A nanobody against a Demequina heme-binding protein

The nanobody covers a patch of this Demequina heme-binding protein made up of an acidic helix near the C-terminus, a helix near the N-terminus and the tail that precedes it. All structures here are models, so every effect on binding should be read as a prediction.

Target sequence: MSAAPAEPQPAVDRRTQLELQDAELTLARFDLDDAWWLGSWIVAHSREHSYRVAVDIRRVNQVLFHAALPGATPDNEHWIAQKSATCLRMERASSLVSLQFEAMGLDPLRGWLPEGALAAGGSVPIKVTGAGTVAAVTVSGLSSDDDHDVAVAALEALREHQG

Starting nanobody: EVQLVESGGGLVQPGGSLRLSCTASGMIDDIRIMGWYRQAPGNQRELAATIAFAGAKAYADSVKGRFTISRDKNTVYLQMNSLKPEDTAVYYCHLELRITLDESEYYWGQGTQVTVSS

Predicted structure:
Amino acid sequence: MSAAPAEPQPAVDRRTQLELQDAELTLARFDLDDAWWLGSWIVAHSREHSYRVAVDIRRVNQVLFHAALPGATPDNEHWIAQKSATCLRMERASSLVSLQFEAMGLDPLRGWLPEGALAAGGSVPIKVTGAGTVAAVTVSGLSSDDDHDVAVAALEALREHQG
Amino acid sequence: EVQLVESGGGLVQPGGSLRLSCTASGMIDDIRIMGWYRQAPGNQRELAATIAFAGAKAYADSVKGRFTISRDKNTVYLQMNSLKPEDTAVYYCHLELRITLDESEYYWGQGTQVTVSS
Repeated sequence: MSAAPAEPQPAVDRRTQLELQDAELTLARFDLDDAWWLGSWIVAHSREHSYRVAVDIRRVNQVLFHAALPGATPDNEHWIAQKSATCLRMERASSLVSLQFEAMGLDPLRGWLPEGALAAGGSVPIKVTGAGTVAAVTVSGLSSDDDHDVAVAALEALREHQG
Repeated sequence: EVQLVESGGGLVQPGGSLRLSCTASGMIDDIRIMGWYRQAPGNQRELAATIAFAGAKAYADSVKGRFTISRDKNTVYLQMNSLKPEDTAVYYCHLELRITLDESEYYWGQGTQVTVSS
């Protein structure tokens, strides 16, 4: 069957998609071996697709994994700091925080959060059953949506790995 | 021209299973998202399941645990288990192509009827 370009029908509401992912994505545990596994997955995936990204997994006061792949720049480090701070403070994906600001009529890139942290997509909370958000995984270097999707796919892969 | 070829719909009894497939062909350069939406009579079209290029998935609460989405290159599959009368709807294949850094194009299949009835 031939497909035409979509009329302006309700395409996927990105917010709805993100909310469904966030509600479902919880791990049984997250230790330092898991952090290594998760970061390594993202690096391998990114290298396979020649992504020019930096990857970060951190707690509030501790970096657990960090890699800058070929083509990453110091600007990626700036965005990792902004995105992960947003994610850790709000305990929500930075994509969701960004959309919440937009829904309120606020520019998510205006530093509304304490310390001026910016709400750009690409940082996803690492949540553990019974413990809540314990860390954030962040990708920087693709579009905000793609950065987010890589992080979520990696977490889904880790959850499957944990069995 | 982009074409979406859907298959797998039909009539099934409650508790049964169906597997939908949809293959995108033509000028397919950069798939961002593929998936399935459904529309029951009198309702708005709603997300059933989507999968992003990297593998990130989203499922509606109403199908979570019963439906499984997967993708192999340009083909998306929806395995629908434990079907209920409430799952009766037209299921539309959805495709989002990235055209430029800031632009996407969206495509819909013609839809395939799924009917869950005794």

Residues are numbered sequentially along each chain, without an antibody numbering scheme. At the start, the binder's CDR2 lies along the target helix running from Asp145 to Glu156, CDR1 and CDR3 reach that helix's first turn, and the end of CDR3 follows the target's tail. Each variant is made from, and compared with, the current lead, which is initially the starting nanobody.

Gly55 to Val, in CDR2, is strongly disfavored by the calculation. The glycine only grazes the target's Ala153 and Glu156, and with valine no reliable complex is predicted. A side chain branched so near the backbone may not suit this turn of the loop.

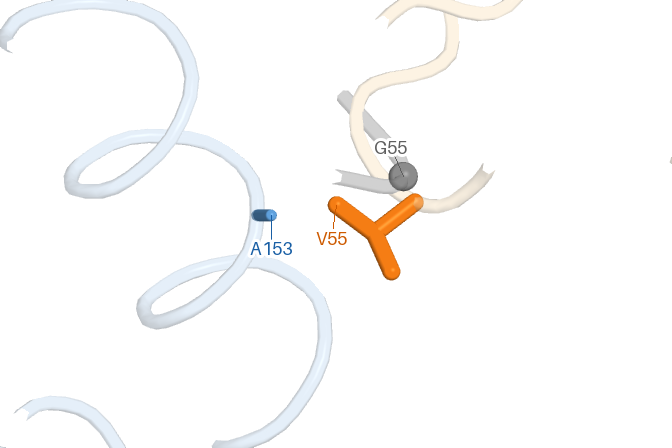
Gly55 to Val near the target's Ala153, overlaid on the earlier pose, with the old side chain in gray, the new one in orange and target residues in blue. The close-ups each come from a single predicted structure, whose polar contacts are dashed; the discussion ignores those that don't recur across predictions.

Leu101 to Arg, in CDR3, scores above the starting nanobody and becomes the current lead. Leucine has no consistent partner, whereas arginine hydrogen-bonds to the backbone of the target's Leu142 and rests against Ser143. Its length and hydrogen-bond donors probably let it reach a loop that leucine cannot use. The binder's Phe53 also gains contact with the target's Val150.

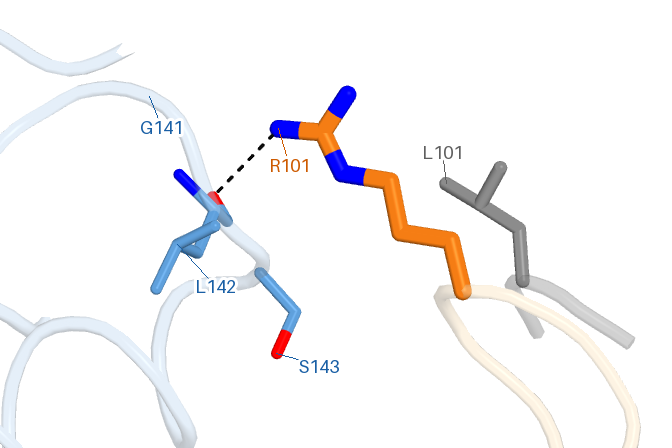
Leu101 to Arg beside the target's Gly141, Leu142 and Ser143.

Gly55 to Asp together with Tyr107 to Trp is expected to give a stronger binder, and both mutations are carried forward. Asp55 merely brushes the target's Glu156. In CDR3, Tyr107 lies on the target's Ala3 to Pro5, while the broader tryptophan ring sits further along the tail, on Ala6 to Pro8. The binder's Phe53 gains contacts as Ala52 and Ala56 lose some, and neither mutation can be credited alone.

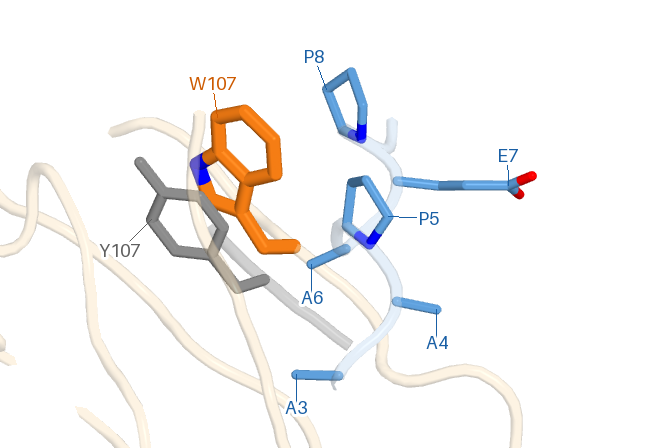
Tyr107 to Trp along the target's tail, from Ala3 to Pro8.

Phe53 to Ile with Tyr106 to Met scores far below the current lead. In CDR2, Phe53 nestles among the target's Tyr51, Leu142, Asp146, Asp149 and Val150. In CDR3, Tyr106 pairs its backbone with the target's Gln9 and covers Pro10 to Val12. Without the two rings the model finds no convincing placement, and either loss could be responsible.

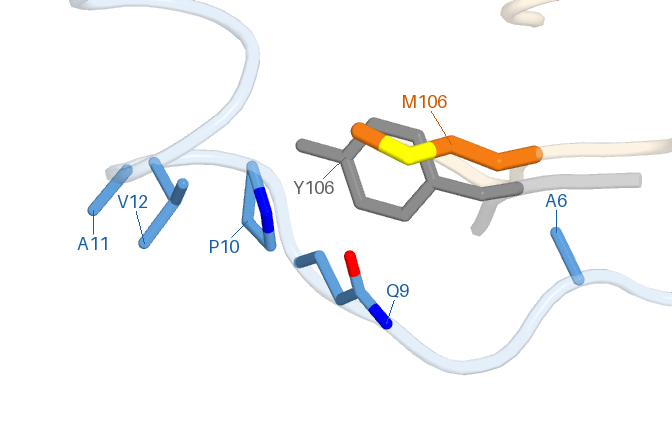
Tyr106 to Met near the target's Ala6 and Gln9 to Val12.

Ile33 to Leu, in CDR1, scores about level with the current lead and is not kept. Isoleucine skims the target's Arg14 and Gln17, and leucine skims only Gln17, so the swap changes little at the interface.

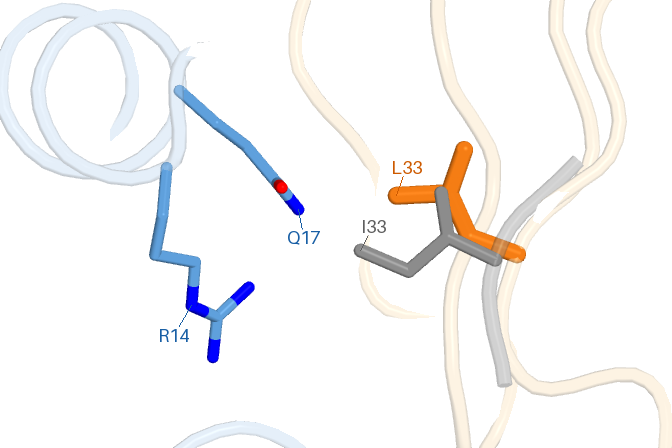
Ile33 to Leu near the target's Arg14 and Gln17.

With Lys57 to Asn, in CDR2, the nanobody is expected to be a much weaker binder. The lysine's backbone hydrogen-bonds to the target's Glu156, and the variant has no dependable binding mode. Asparagine could offer the same backbone bond, so the missing positive charge may matter: in the starting model, Lys57 also forms a salt bridge with that glutamate.

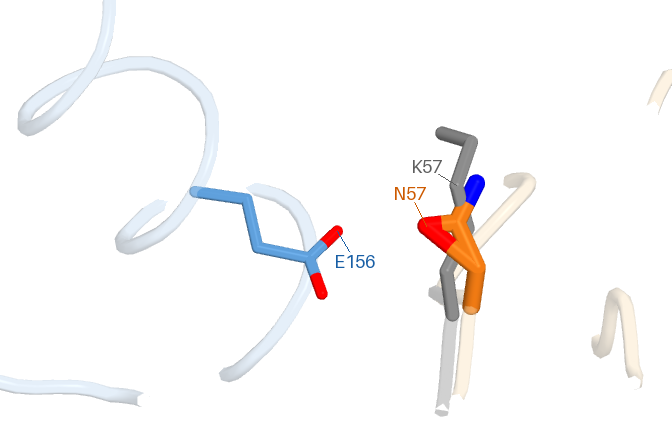
Lys57 to Asn beside the target's Glu156.

The calculation is roughly indifferent to Tyr59 to Phe combined with Tyr106 to Gln, and neither is retained. Either ring at CDR2 position 59 has only glancing contact with the target's Leu20. Gln106 gives up most of the tyrosine's tail contacts but touches the target's Val12 and hydrogen-bonds to its backbone. The binder's Arg45 and Thr50 gain contacts too, so a ring at 106 seems dispensable in this combination.

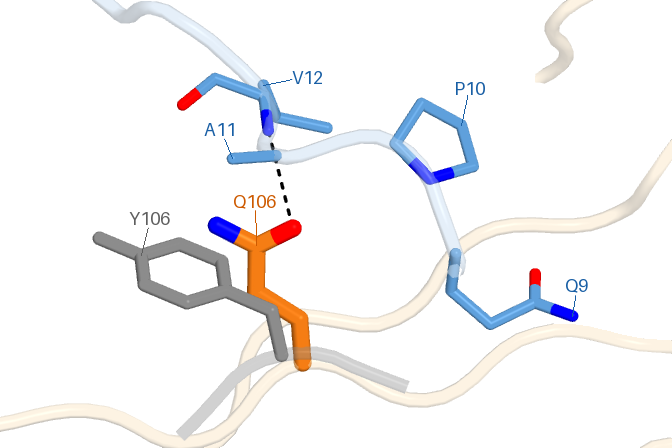
Tyr106 to Gln alongside the target's Gln9 to Val12.

Lys57 to Ser falls far below the current lead. Serine keeps the backbone hydrogen bond to the target's Glu156, adds one to Gln21, and bonds to Glu156 through its side chain as well. These extra bonds do not account for the drop, but taken with the asparagine result they suggest that a short, neutral side chain cannot replace a long, positive one here.

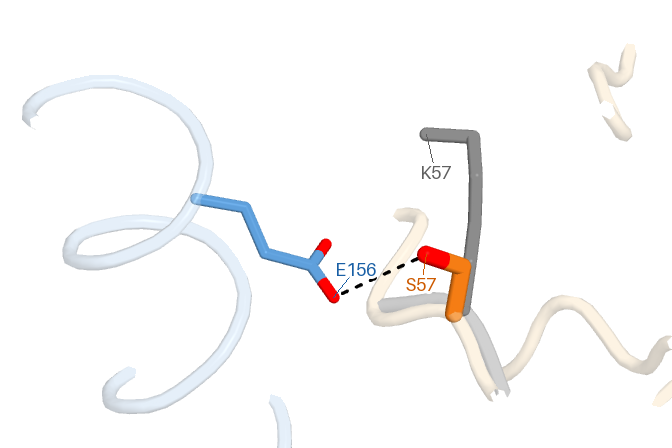
Lys57 to Ser next to the target's Glu156.

Ile33 to Gly is favored by the calculation and joins the current lead. The faint contacts with the target's Arg14 and Gln17 disappear, but the binder's Arg32 gains a hydrogen bond to the backbone of the target's Asp145, and the Phe53 backbone gains one to Asp149. The benefit appears indirect: removing bulk that isoleucine and leucine share may let CDR1 and CDR2 settle against the helix.

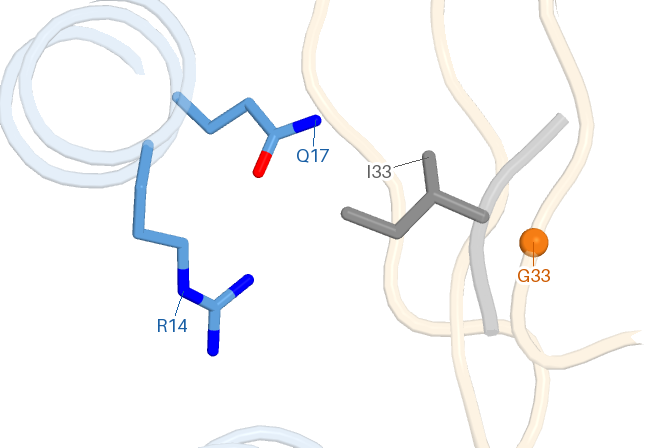
Ile33 to Gly, shown with the target's Arg14 and Gln17.

Phe53 to His is heavily disfavored. Phenylalanine fits against the target's Tyr51, Asp146, Asp149 and Val150, whereas histidine only grazes His49 and Tyr51 and loses the backbone bond to Asp149. The smaller, more polar ring is probably a poor match for this partly hydrophobic recess.

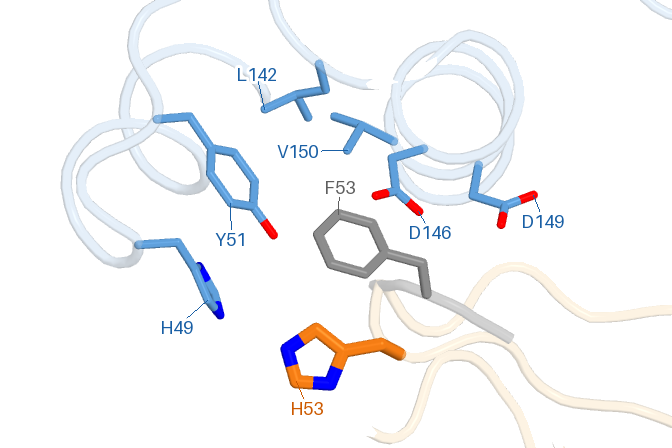
Phe53 to His among the target's His49, Tyr51, Leu142, Asp146, Asp149 and Val150.

Phe53 to Trp is expected to be a weaker binder, though the drop is smaller than with histidine. Tryptophan holds none of the phenylalanine's contacts. The binder's Ala52 and Ala56 gain some contact with the helix, but Arg32 loses its bond to the target's Asp145 backbone. The double ring is likely too large for the recess.

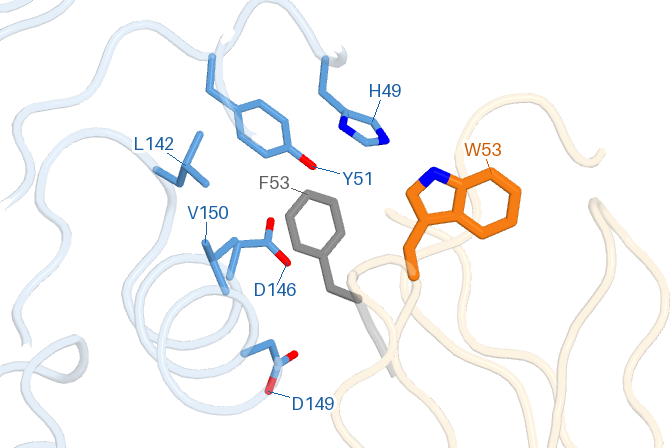
Phe53 to Trp, with the target's His49, Tyr51, Leu142, Asp146, Asp149 and Val150.

Arg32 to Ser plus Ala56 to Val scores far lower than the current lead. In CDR1, Arg32 forms salt bridges with the target's Asp146 and Asp149 and bonds to the Asp145 backbone, despite lying near the like-charged Arg14. In CDR2, Ala56 sits against the target's Asp149 and Val152. The variant cannot be placed with confidence, which could reflect lost charge pairing, crowding or both.

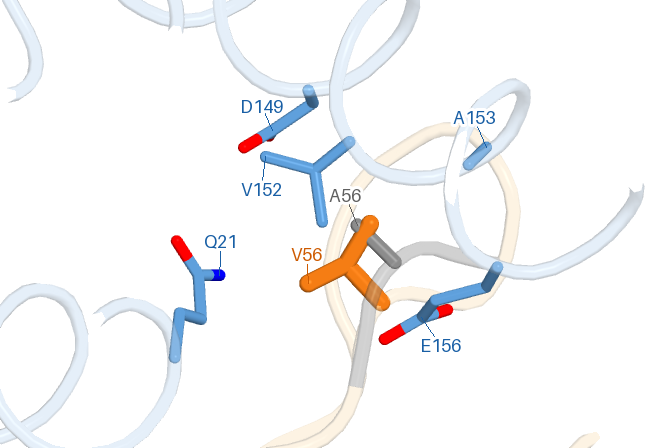
Ala56 to Val facing the target's Gln21, Asp149, Val152, Ala153 and Glu156.

The calculation strongly disfavors Arg101 to Asp. Arginine lies on the target's Leu142 and Ser143 and bonds to the Leu142 backbone, while aspartate yields no trustworthy complex. It is shorter, cannot donate that hydrogen bond, and may be repelled by the nearby acidic helix, a penalty the original leucine would not pay.

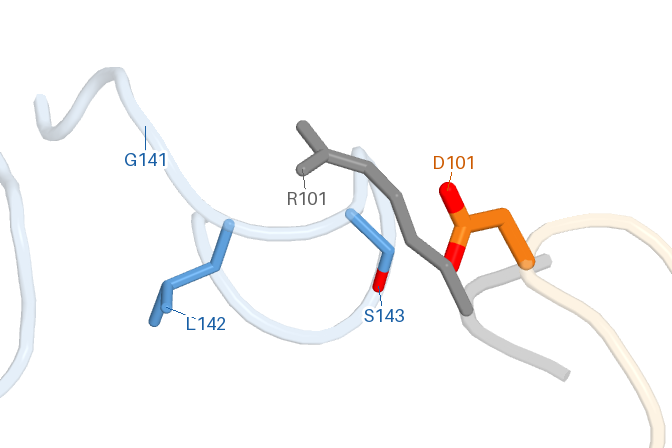
Arg101 to Asp, overlaid on the earlier pose by the target's Gly141 to Ser143.

Ala56 to Ile is expected to make a far weaker binder. Alanine's methyl group meets the target's Asp149 and Val152, and with isoleucine no clear binding mode emerges. There seems to be little spare room against the helix, which would also fit the result for the pair containing Val56.

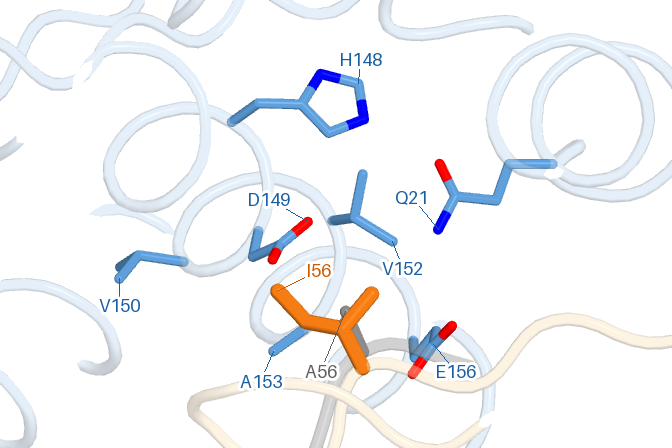
Ala56 to Ile, superimposed on the earlier pose near the target's Asp149, Val152, Ala153 and Glu156.

Ala54 to Trp with Trp107 to Lys also scores far below the current lead. In the lead's model, Ala54 of CDR2 touches the target's Val150 and Trp107 covers Ala3 to Pro5, but the variant's placement is unresolved. Bulk at 54 may push CDR2 off the helix, or lysine may cover the nonpolar tail poorly; the effects cannot be separated.

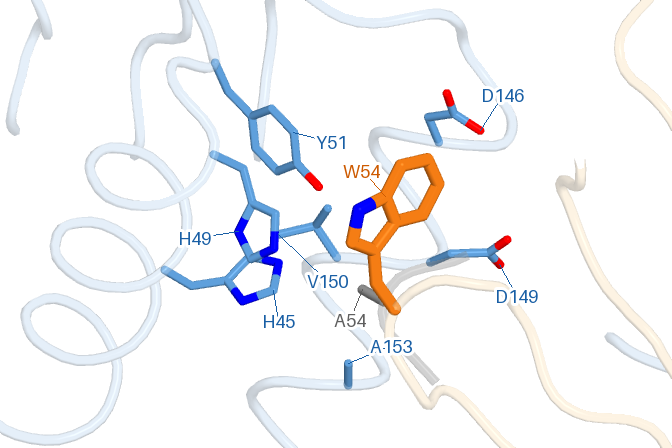
Ala54 to Trp, overlaid on the earlier pose near the target's His49, Tyr51, Val150 and Ala153.

Asp55 to Lys is sharply disfavored, although a positive charge might seem suited to an acidic helix. Lysine only brushes the target's Ala153 and Glu156, so direct contacts explain little. Nearby, the binder's Phe53 loses the target's Tyr51 and Asp146, and Arg32 exchanges its backbone bond to Asp145 for a salt bridge. As with valine, the cause may be loop shape, since glycine and aspartate both accommodate tight turns well.

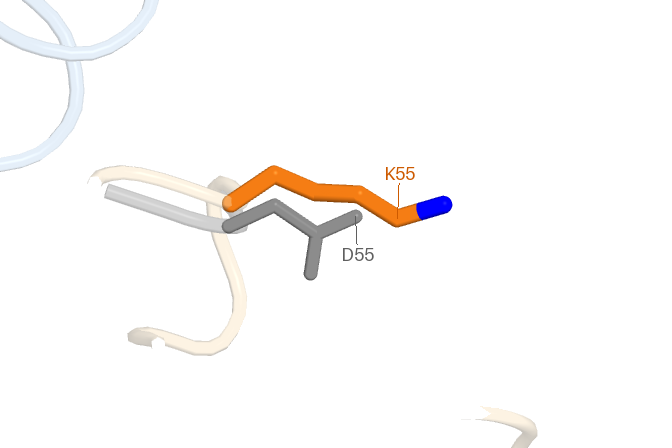
Asp55 to Lys, with no target residue close enough to be drawn.

Ala52 to His, in CDR2, scores about the same as the current lead and is not adopted. Alanine hardly reaches the target's Asp149, while histidine leans on Gln17 and hydrogen-bonds to it. That gain is perhaps offset as the binder's Arg32 and Phe53 lose their hydrogen bonds to the target's Asp145 and Asp149.

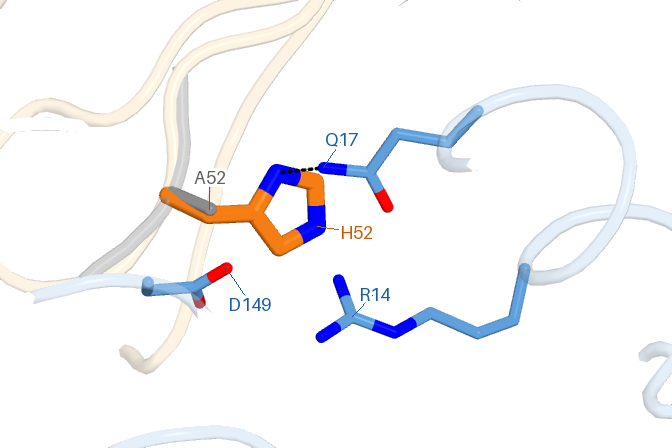
Ala52 to His near the target's Arg14, Gln17 and Asp149.

Phe53 to Gly is expected to bind much more weakly. It removes the ring that sits against the target's Tyr51, Asp146, Asp149 and Val150, and no credible complex remains. Alongside the histidine and tryptophan results, this points to phenylalanine as a closely fitted anchor.

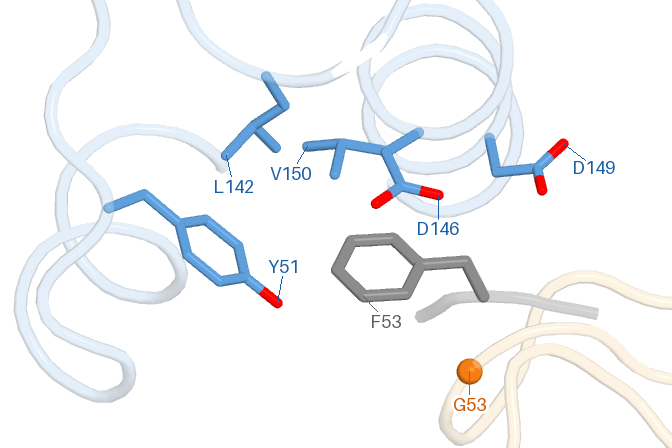
Phe53 to Gly, laid over the earlier pose with the target's Tyr51, Leu142, Asp146, Asp149 and Val150.

The best design overall carries Ile33 to Gly, Gly55 to Asp, Leu101 to Arg and Tyr107 to Trp. It scores far above the starting nanobody, and its interface is predicted with confidence.

Final nanobody: EVQLVESGGGLVQPGGSLRLSCTASGMIDDIRGMGWYRQAPGNQRELAATIAFADAKAYADSVKGRFTISRDKNTVYLQMNSLKPEDTAVYYCHLELRITRDESEYWWGQGTQVTVSS

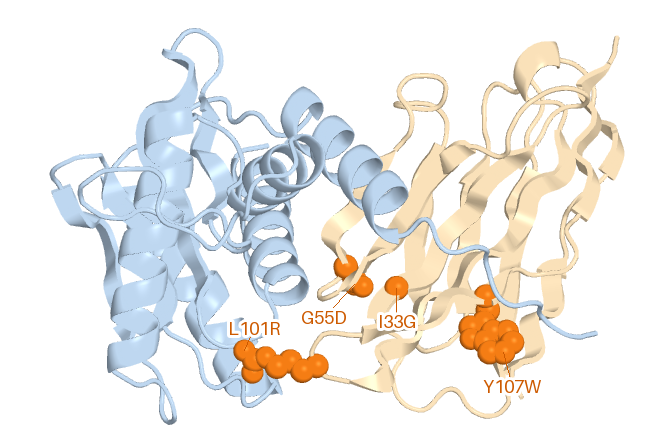
The final complex, with the target in pale blue, the binder in pale orange and side chains that differ from the start as orange spheres.

For this target, the predictions favor a binder with phenylalanine at 53, fitted beside the target's Tyr51 and Val150, and positive charges along the acidic helix. The binder's Lys57 pairs with the target's Glu156, and Arg101 reaches the Leu142 backbone. The binder's Arg32 and Arg98 both meet the target's Asp146, although neither is tested alone.

Small residues are favored around this core: glycine at binder position 33, alanine at 56 and probably at 54, and glycine or aspartate at 55. The target's tail is covered by the binder's Tyr106, Trp107 and Trp108, but those contacts shift between models and are less certain. The calculations argue against replacing Phe53, adding bulk at 56, putting valine or lysine at 55, using a short neutral residue at 57, or placing an acid at 101.